# Replacements in a nanobody modelled against a Eubacteriales amidohydrolase

The target was an amidohydrolase from Eubacteriales, possibly just one domain of the enzyme. Its site consisted of a helix, the following loop and a neighbouring strand.

Target sequence: MNQADLSLAAALRHALHAHPELSGQETWTKARLMDFLMEHTHLALYDRGSWFYALCRGRGEGKIAFRADFDALPIEETCDLPYHSQCPGVAHKCGHDGHSAALALLGLTLERTGADRDVTSSFSPPRRWGPAAKPAPLC

Starting nanobody sequence: QVQLQESGGGLVQAGGSLRLSCVASGRTSSDDRRVWFRQAPGKERKFVAAIGKRGEMFAESVKGRFTISRDNAKNTVHLQMNSLKPEDTAVYYCHSRDYGYGDEYWGKGTQVTVSS

Predicted structure:
């Protein structure tokens, strides 16, 4: 595990944690993540309004996709972990800011090593779950 | 204090190309992010493309048609616009800002008009 990358991702996580925001707004959180990736990687970034994604072309065939939610909702699930100093390179119980920092860390890793397959990393606000559409059996 | 000046706009037929330039003068940073926005009449200003220290970002609507580059010796960012469509008609603004905080800087804009 590269220590410099871990330190950058940890600093990013702390900055994101200090600025919780509601989903669906063009916000400081989205800008900070885009800025981070444009500063430290050559990944191609694509803006979709409320969300964006980063693309890394792989050396071989195949595609893989990752997604992280970057804002909290008022009803957001929290992390189960009681303290984060024991979580190597992973954010603690805030969930979404940890997911975004971990996905940004993947971006730093891809910059150093490349990938065997195309990798798409999506950063988006969390979707609100509701019972609107009802193909679901139980709810 | 930073001043931004856009150039290269004009009238072009659909399918054509234009190259916009944004020159920054005054105090500059090699890490500044230069961003292009555009604003069509009666519409909100919308993101087009950005270039940072290493990476680039594009609006989905211009993916594959626009490219962005930086000439650090001249502190200039270029937006190469190919396969232009009437929907690309707008005033194009250059923007620079430190992420996290700091001053924002805007150019005066350059008009791009794409006719059918």

Residues are numbered sequentially along each chain, without an antibody numbering scheme. All structures and binding changes here were computed, and none was measured.

At the start, the nanobody's CDR2 followed the target from the end of the helix onto the strand, making backbone hydrogen bonds to M38, T41, L45 and D47. Binder R33 in CDR1 and Y99 in CDR3 met the helix around D35. Each step was built on, and compared with, the best design so far, called the reference.

## Step 1: D31S/R54K

D31S/R54K was predicted to improve binding and became the reference. In CDR1, D31 had no persistent contact, while serine grazed target D35. In CDR2, K54 kept the arginine's backbone bond to target M38 and its packing against E39, H40 and H42, but lost the salt bridge to E111. Binder M57 gained contact with target Y46, and binder E56 lost its backbone bond to L45. Removing a negative charge near an acidic helix may have helped, although the two replacements could not be separated.

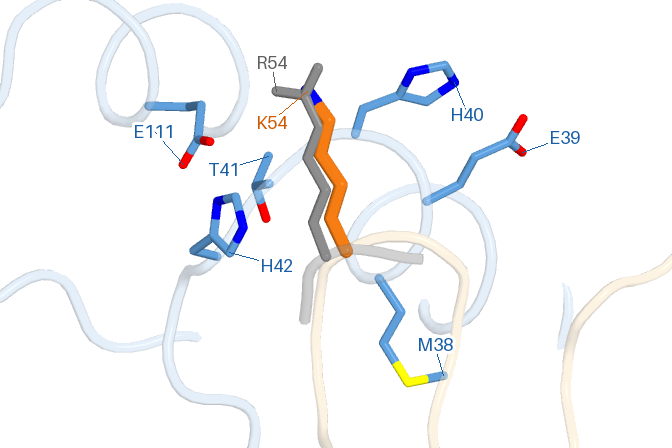
R54K near target M38, E39, H40, H42 and E111, with the old side chain gray, the new one orange and target residues blue. Each close-up shows one of several predicted models, with close polar atoms joined by dashes; a bond that most other predictions lack is treated as absent in the text.

## Step 2: E56I

E56I came out level in the prediction and was not kept. The CDR2 glutamate had only brushed target M38, L43 and L45. Isoleucine packed against A44 and restored the backbone bond to L45, while binder M57 gained target M38 and lost F52. These gains and losses may have cancelled.

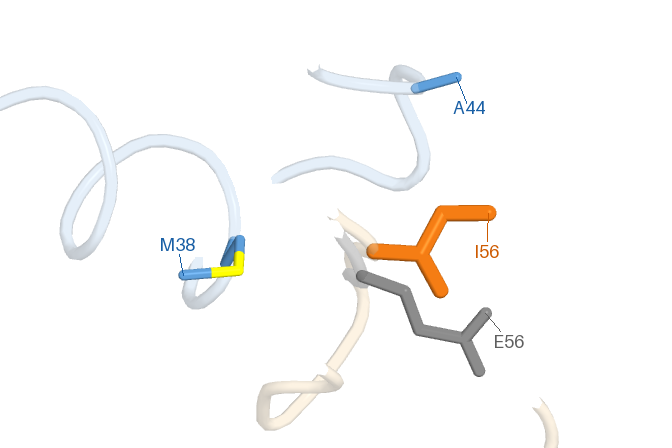
E56I beside target M38 and A44.

## Step 3: A50L/Y99N

With A50L/Y99N, the modelled interface deteriorated sharply. The variant could not be placed reliably, so its contacts were unknown. In the reference, A50 in CDR2 lay against target M38, and Y99 covered A31, R32 and D35. Leucine may have crowded the methionine, or asparagine may have offered too little surface to replace the ring.

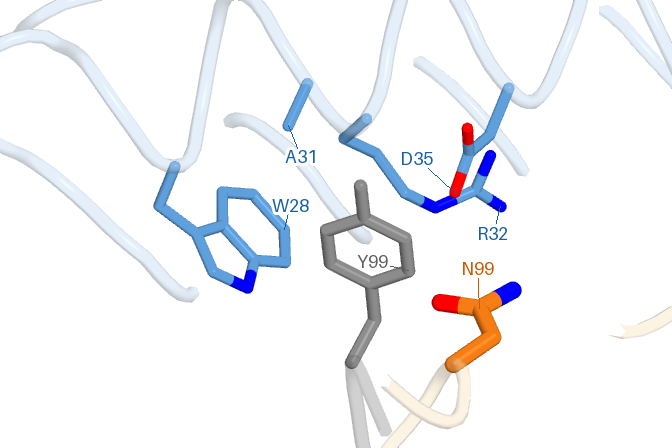
Y99N laid onto the earlier pose, with target W28, A31, R32 and D35.

## Step 4: A50W/K54N

A50W/K54N came out far behind in the prediction, with no dependable binding geometry. Tryptophan put a bulky double ring where a methyl group had met target M38. Asparagine shortened and neutralized the side chain that had lain along E39, H40 and H42. Either could have disturbed the seating of CDR2.

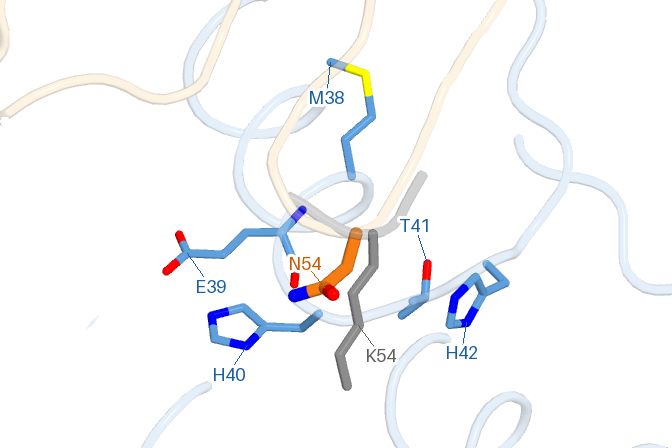
K54N superimposed on the earlier pose, near target M38, E39, H40 and H42.

## Step 5: K53R/K54R

K53R/K54R was predicted to impair binding severely, and its placement was uncertain. Both CDR2 lysines had packed against target E39, and arginine preserved their charge. Since the starting design had accommodated R54, suspicion fell on the broader guanidinium group at 53, but that replacement was never tested alone.

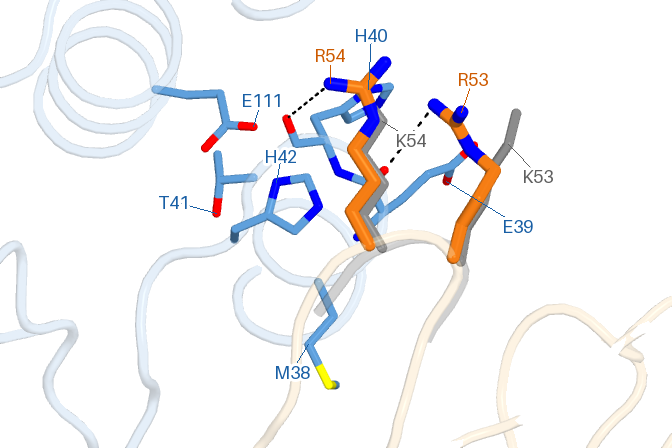
K53R/K54R with target M38, E39, H40, H42 and E111.

## Step 6: A50V/G55E

The modelled interface deteriorated greatly with A50V/G55E, leaving no trustworthy pose. Binder G55 had made a backbone hydrogen bond to target M38. Glycine permits close approaches and backbone angles that other residues resist, so glutamate may have fitted poorly. Valine also added branching at position 50, against the same methionine.

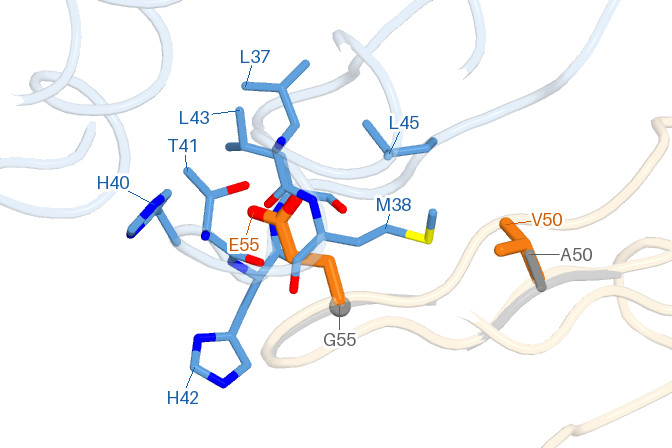
A50V/G55E laid onto the earlier pose, near target L37, M38, T41 and L45.

## Step 7: A50Y/Y99Q

A50Y/Y99Q fell far behind in the prediction, and no convincing complex emerged. As in step 3, the pair enlarged the residue facing target M38 and removed the ring covering A31, R32 and D35. Crowding and lost packing were both plausible causes.

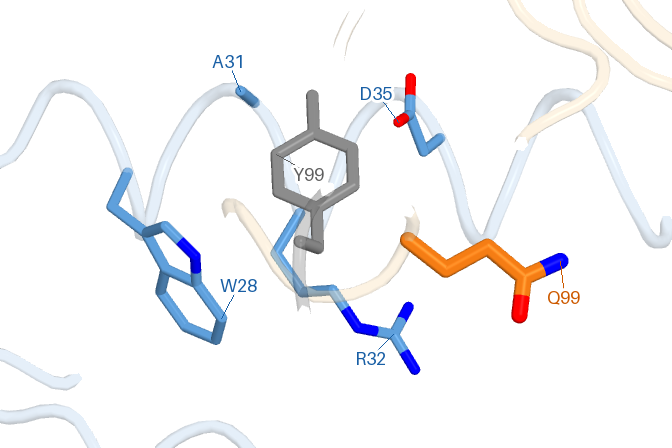
Y99Q overlaid on the earlier pose, with target W28, A31, R32 and D35.

## Step 8: K54I/F58L

For K54I/F58L, the prediction was a large impairment of binding, without a settled pose. Isoleucine removed the charge and reach of binder K54 beside target E39, H40 and H42. F58, in CDR2, had made backbone bonds to target L45 and D47. Leucine could in principle make these too, although the aromatic ring may have helped hold that backbone in place.

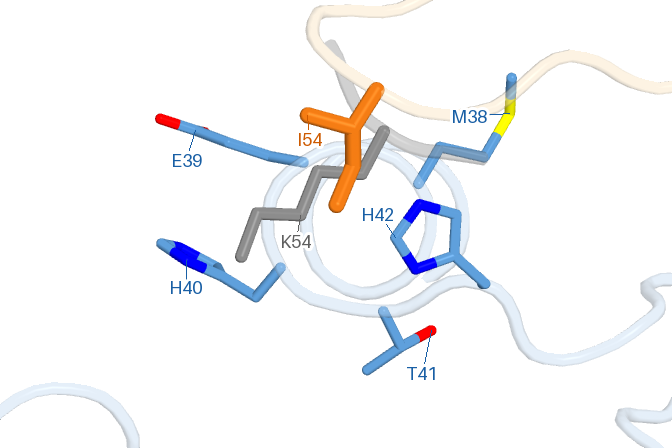
K54I with target M38, E39, H40, T41 and H42.

## Step 9: R97Y

R97Y was predicted to impair binding, leaving the reference unchanged. This CDR3 arginine had only skimmed target W28, and tyrosine made no lasting contact. So faint a contact hardly explained the loss, but the positive charge may have mattered near the acidic helix.

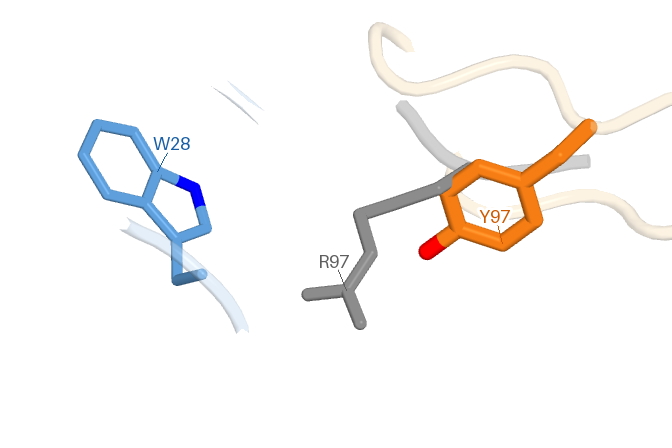
R97Y near target W28.

## Step 10: R33K/G55D

R33K/G55D made the modelled interface deteriorate badly, and the nanobody's position became unclear. Binder R33 had packed against target D35 and M38 and formed a salt bridge with D35. Lysine kept that charge with a different geometry, whereas aspartate introduced a side chain at the glycine bonded to target M38. The glycine was a reasonable suspect, though its effect was not isolated.

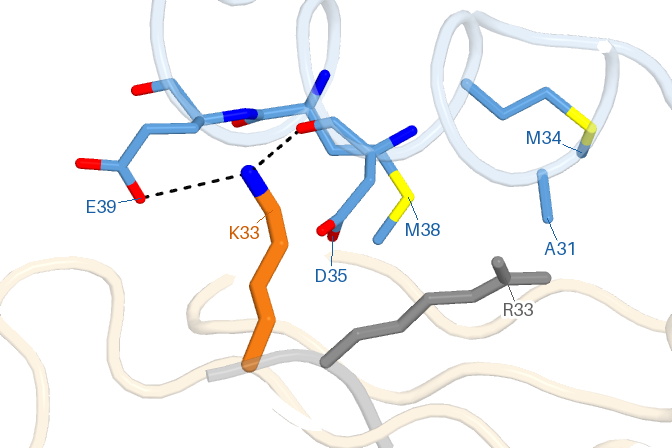
R33K with target A31, M34, D35, M38 and E39.

## Step 11: A50W/M57F

A50W/M57F came out well behind in the prediction and gave no reliable pose. Binder M57, in CDR2, had nestled among target M34, L45, Y46, D47 and F52. A flexible methionine can adapt to such an uneven, largely hydrophobic patch more readily than a rigid ring. However, the tryptophan facing target M38 could also have caused the loss.

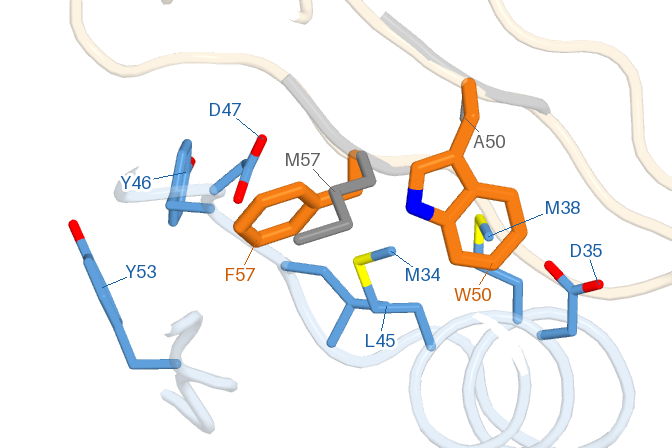
A50W/M57F laid onto the earlier pose, with target M34, M38, L45, Y46 and D47.

## Step 12: G55L/F58W

Binding was predicted to be greatly impaired by G55L/F58W, for which no firm placement was found. Both binder positions had supplied backbone bonds, G55 to target M38 and F58 to L45 and D47. Extra bulk at either might have kept the two main chains apart.

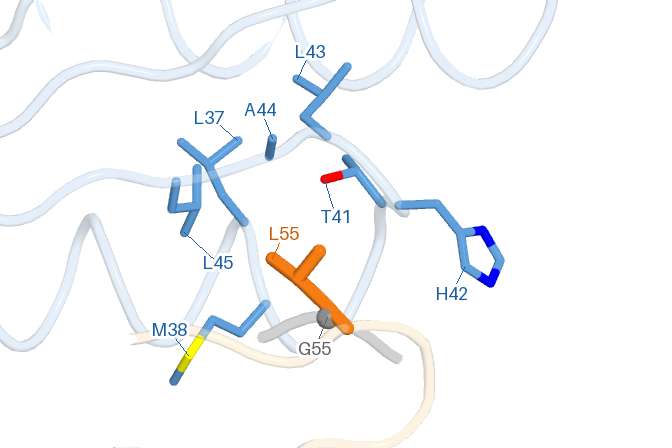
G55L near target L37, M38, T41, L43 and L45.

## Step 13: D98N/Y99W

The modelled interface improved with D98N/Y99W, which became the reference. Neither residue at CDR3 position 98 held a steady contact. W99 retained the tyrosine's packing against target A31, R32 and D35, extended it to W28 and hydrogen-bonded to D35. The indole's larger face and NH donor offered a likely explanation, although neutralizing D98 may also have contributed.

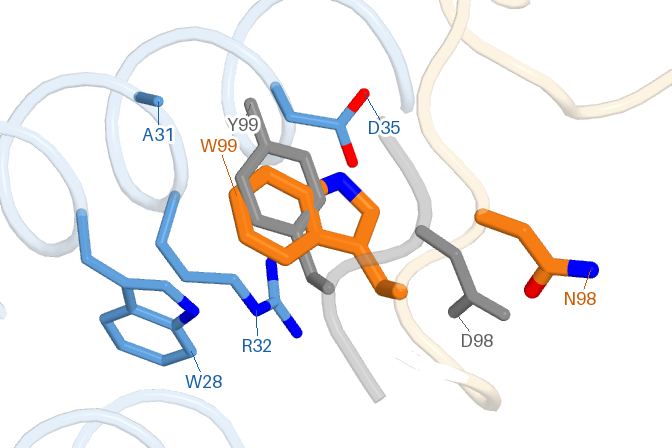
D98N/Y99W with target W28, A31, R32 and D35.

## Step 14: R33I

R33I came out ahead in the prediction and was carried forward. Isoleucine still packed against target D35 but gave up the salt bridge and the contact with M38. Binder R97 now formed a salt bridge with D35, M57 reached target M38, and K54 gained a backbone hydrogen bond to H42. The shorter, neutral side chain apparently let its neighbours settle better, with R97 taking over the charge pairing.

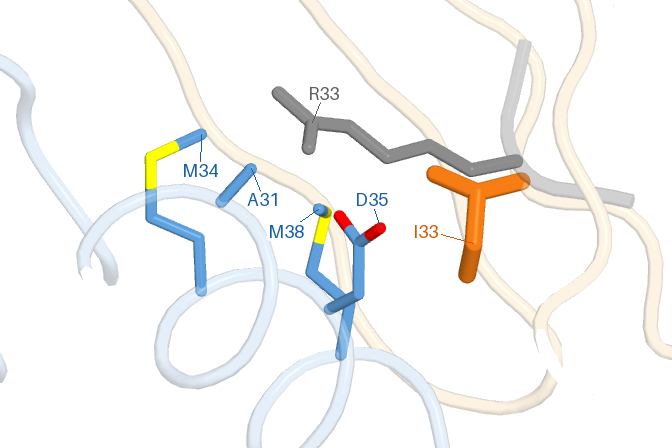
R33I beside target A31, M34, D35 and M38.

## Step 15: R97F

With R97F, binding was predicted to be severely impaired, and the pose became unreliable. Phenylalanine could not replace the arginine's salt bridge to target D35. This single replacement suggested that R97 mattered greatly once position 33 was neutral.

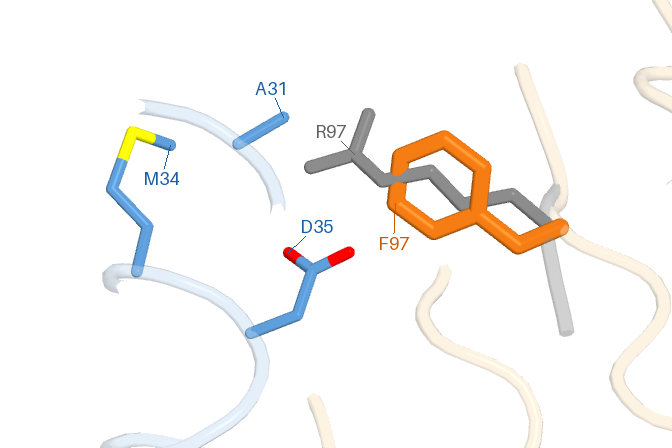
R97F superimposed on the earlier pose, with target A31, M34 and D35.

## Step 16: F58L/R97E

F58L/R97E lagged far behind in the prediction, with no credible placement. Glutamate put a negative charge where arginine had paired with target D35, which would be expected to repel it. Leucine removed the ring from binder F58, which had packed against Y46 and made backbone bonds to L45 and D47. Its share of the loss remained unknown.

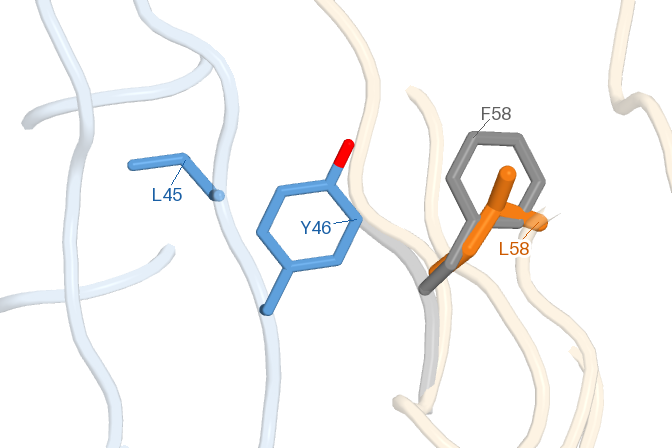
F58L laid onto the earlier pose, beside target L45 and Y46.

## Step 17: G55H/E56D

The modelled interface deteriorated markedly with G55H/E56D, and its geometry was left unresolved. Binder G55 had made backbone bonds to target M38 and T41, while E56 had only light contact with M38, L43 and L45. Since position 56 had tolerated isoleucine, histidine at 55 seemed the likelier problem.

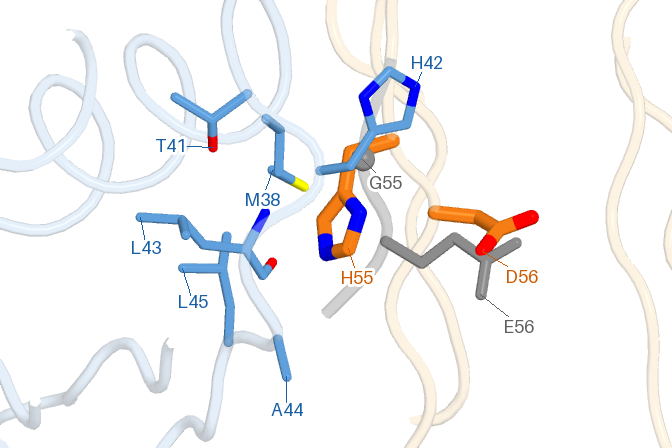
G55H/E56D with target M38, T41, H42, L43, A44 and L45.

## Step 18: I33K/R97Y

I33K/R97Y was predicted to impair binding substantially. K33 packed against target D35 and M38 without forming a salt bridge, and Y97 had no stable contact. The bridge from binder R97 to D35 disappeared, as did the bond from K54 to target H42. A positive charge at 33 apparently could not substitute for the arginine at 97.

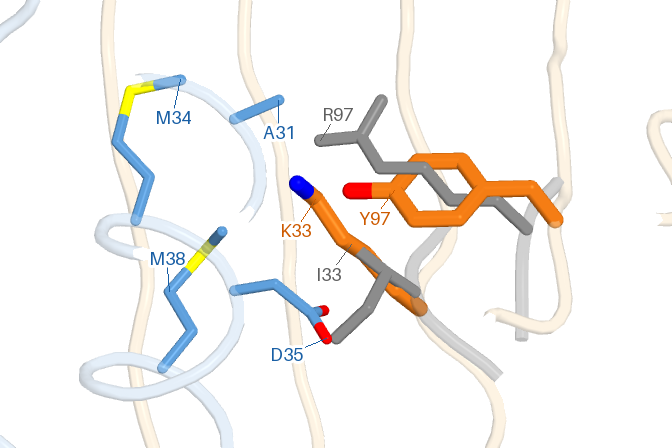
I33K/R97Y near target A31, M34, D35 and M38.

## The resulting design

The best design was the reference from step 14, carrying D31S/R33I/R54K/D98N/Y99W. It came out far ahead of the start in the prediction, although its modelled interface was only moderately confident.

Final nanobody sequence: QVQLQESGGGLVQAGGSLRLSCVASGRTSSSDIRVWFRQAPGKERKFVAAIGKKGEMFAESVKGRFTISRDNAKNTVHLQMNSLKPEDTAVYYCHSRNWGYGDEYWGKGTQVTVSS

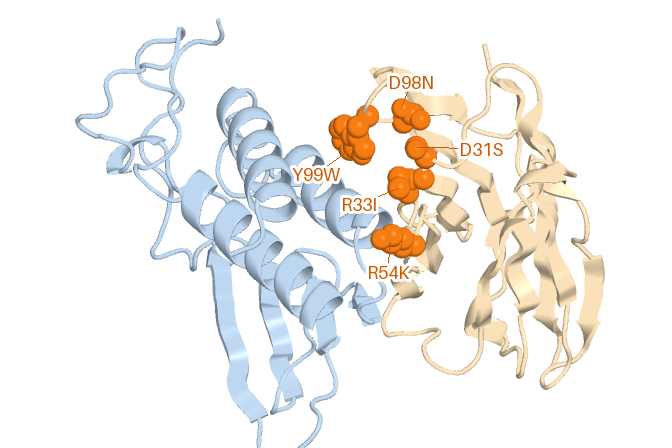
The whole final complex, with the target pale blue, the binder pale orange and side chains that differ from the start as orange spheres.

## What this target wants from a binder

On the target helix, the predictions favored surrounding D35 with complementary side chains: binder R97 for the salt bridge, W99 for a hydrogen bond and broad packing toward W28, and a compact, nonpolar I33 alongside.

Along the loop and strand, they favored preserving the backbone bonds from binder K54, G55, F58 and E60. Small A50 lay against target M38, flexible M57 covered the hydrophobic patch, and K53 and K54 met acidic E39. Framework residues completed the site, with F47 against target M34 and D47, E60 hydrogen-bonded to Y53, and K63 against Y46. Position 56 appeared to have some latitude.

The predictions argued most directly against replacing R97 with an aromatic residue. They also disfavored every variant that enlarged A50, gave G55 a side chain, replaced F58 or put a smaller amide at 99. Those replacements always came paired with another, so the evidence against each one is less certain.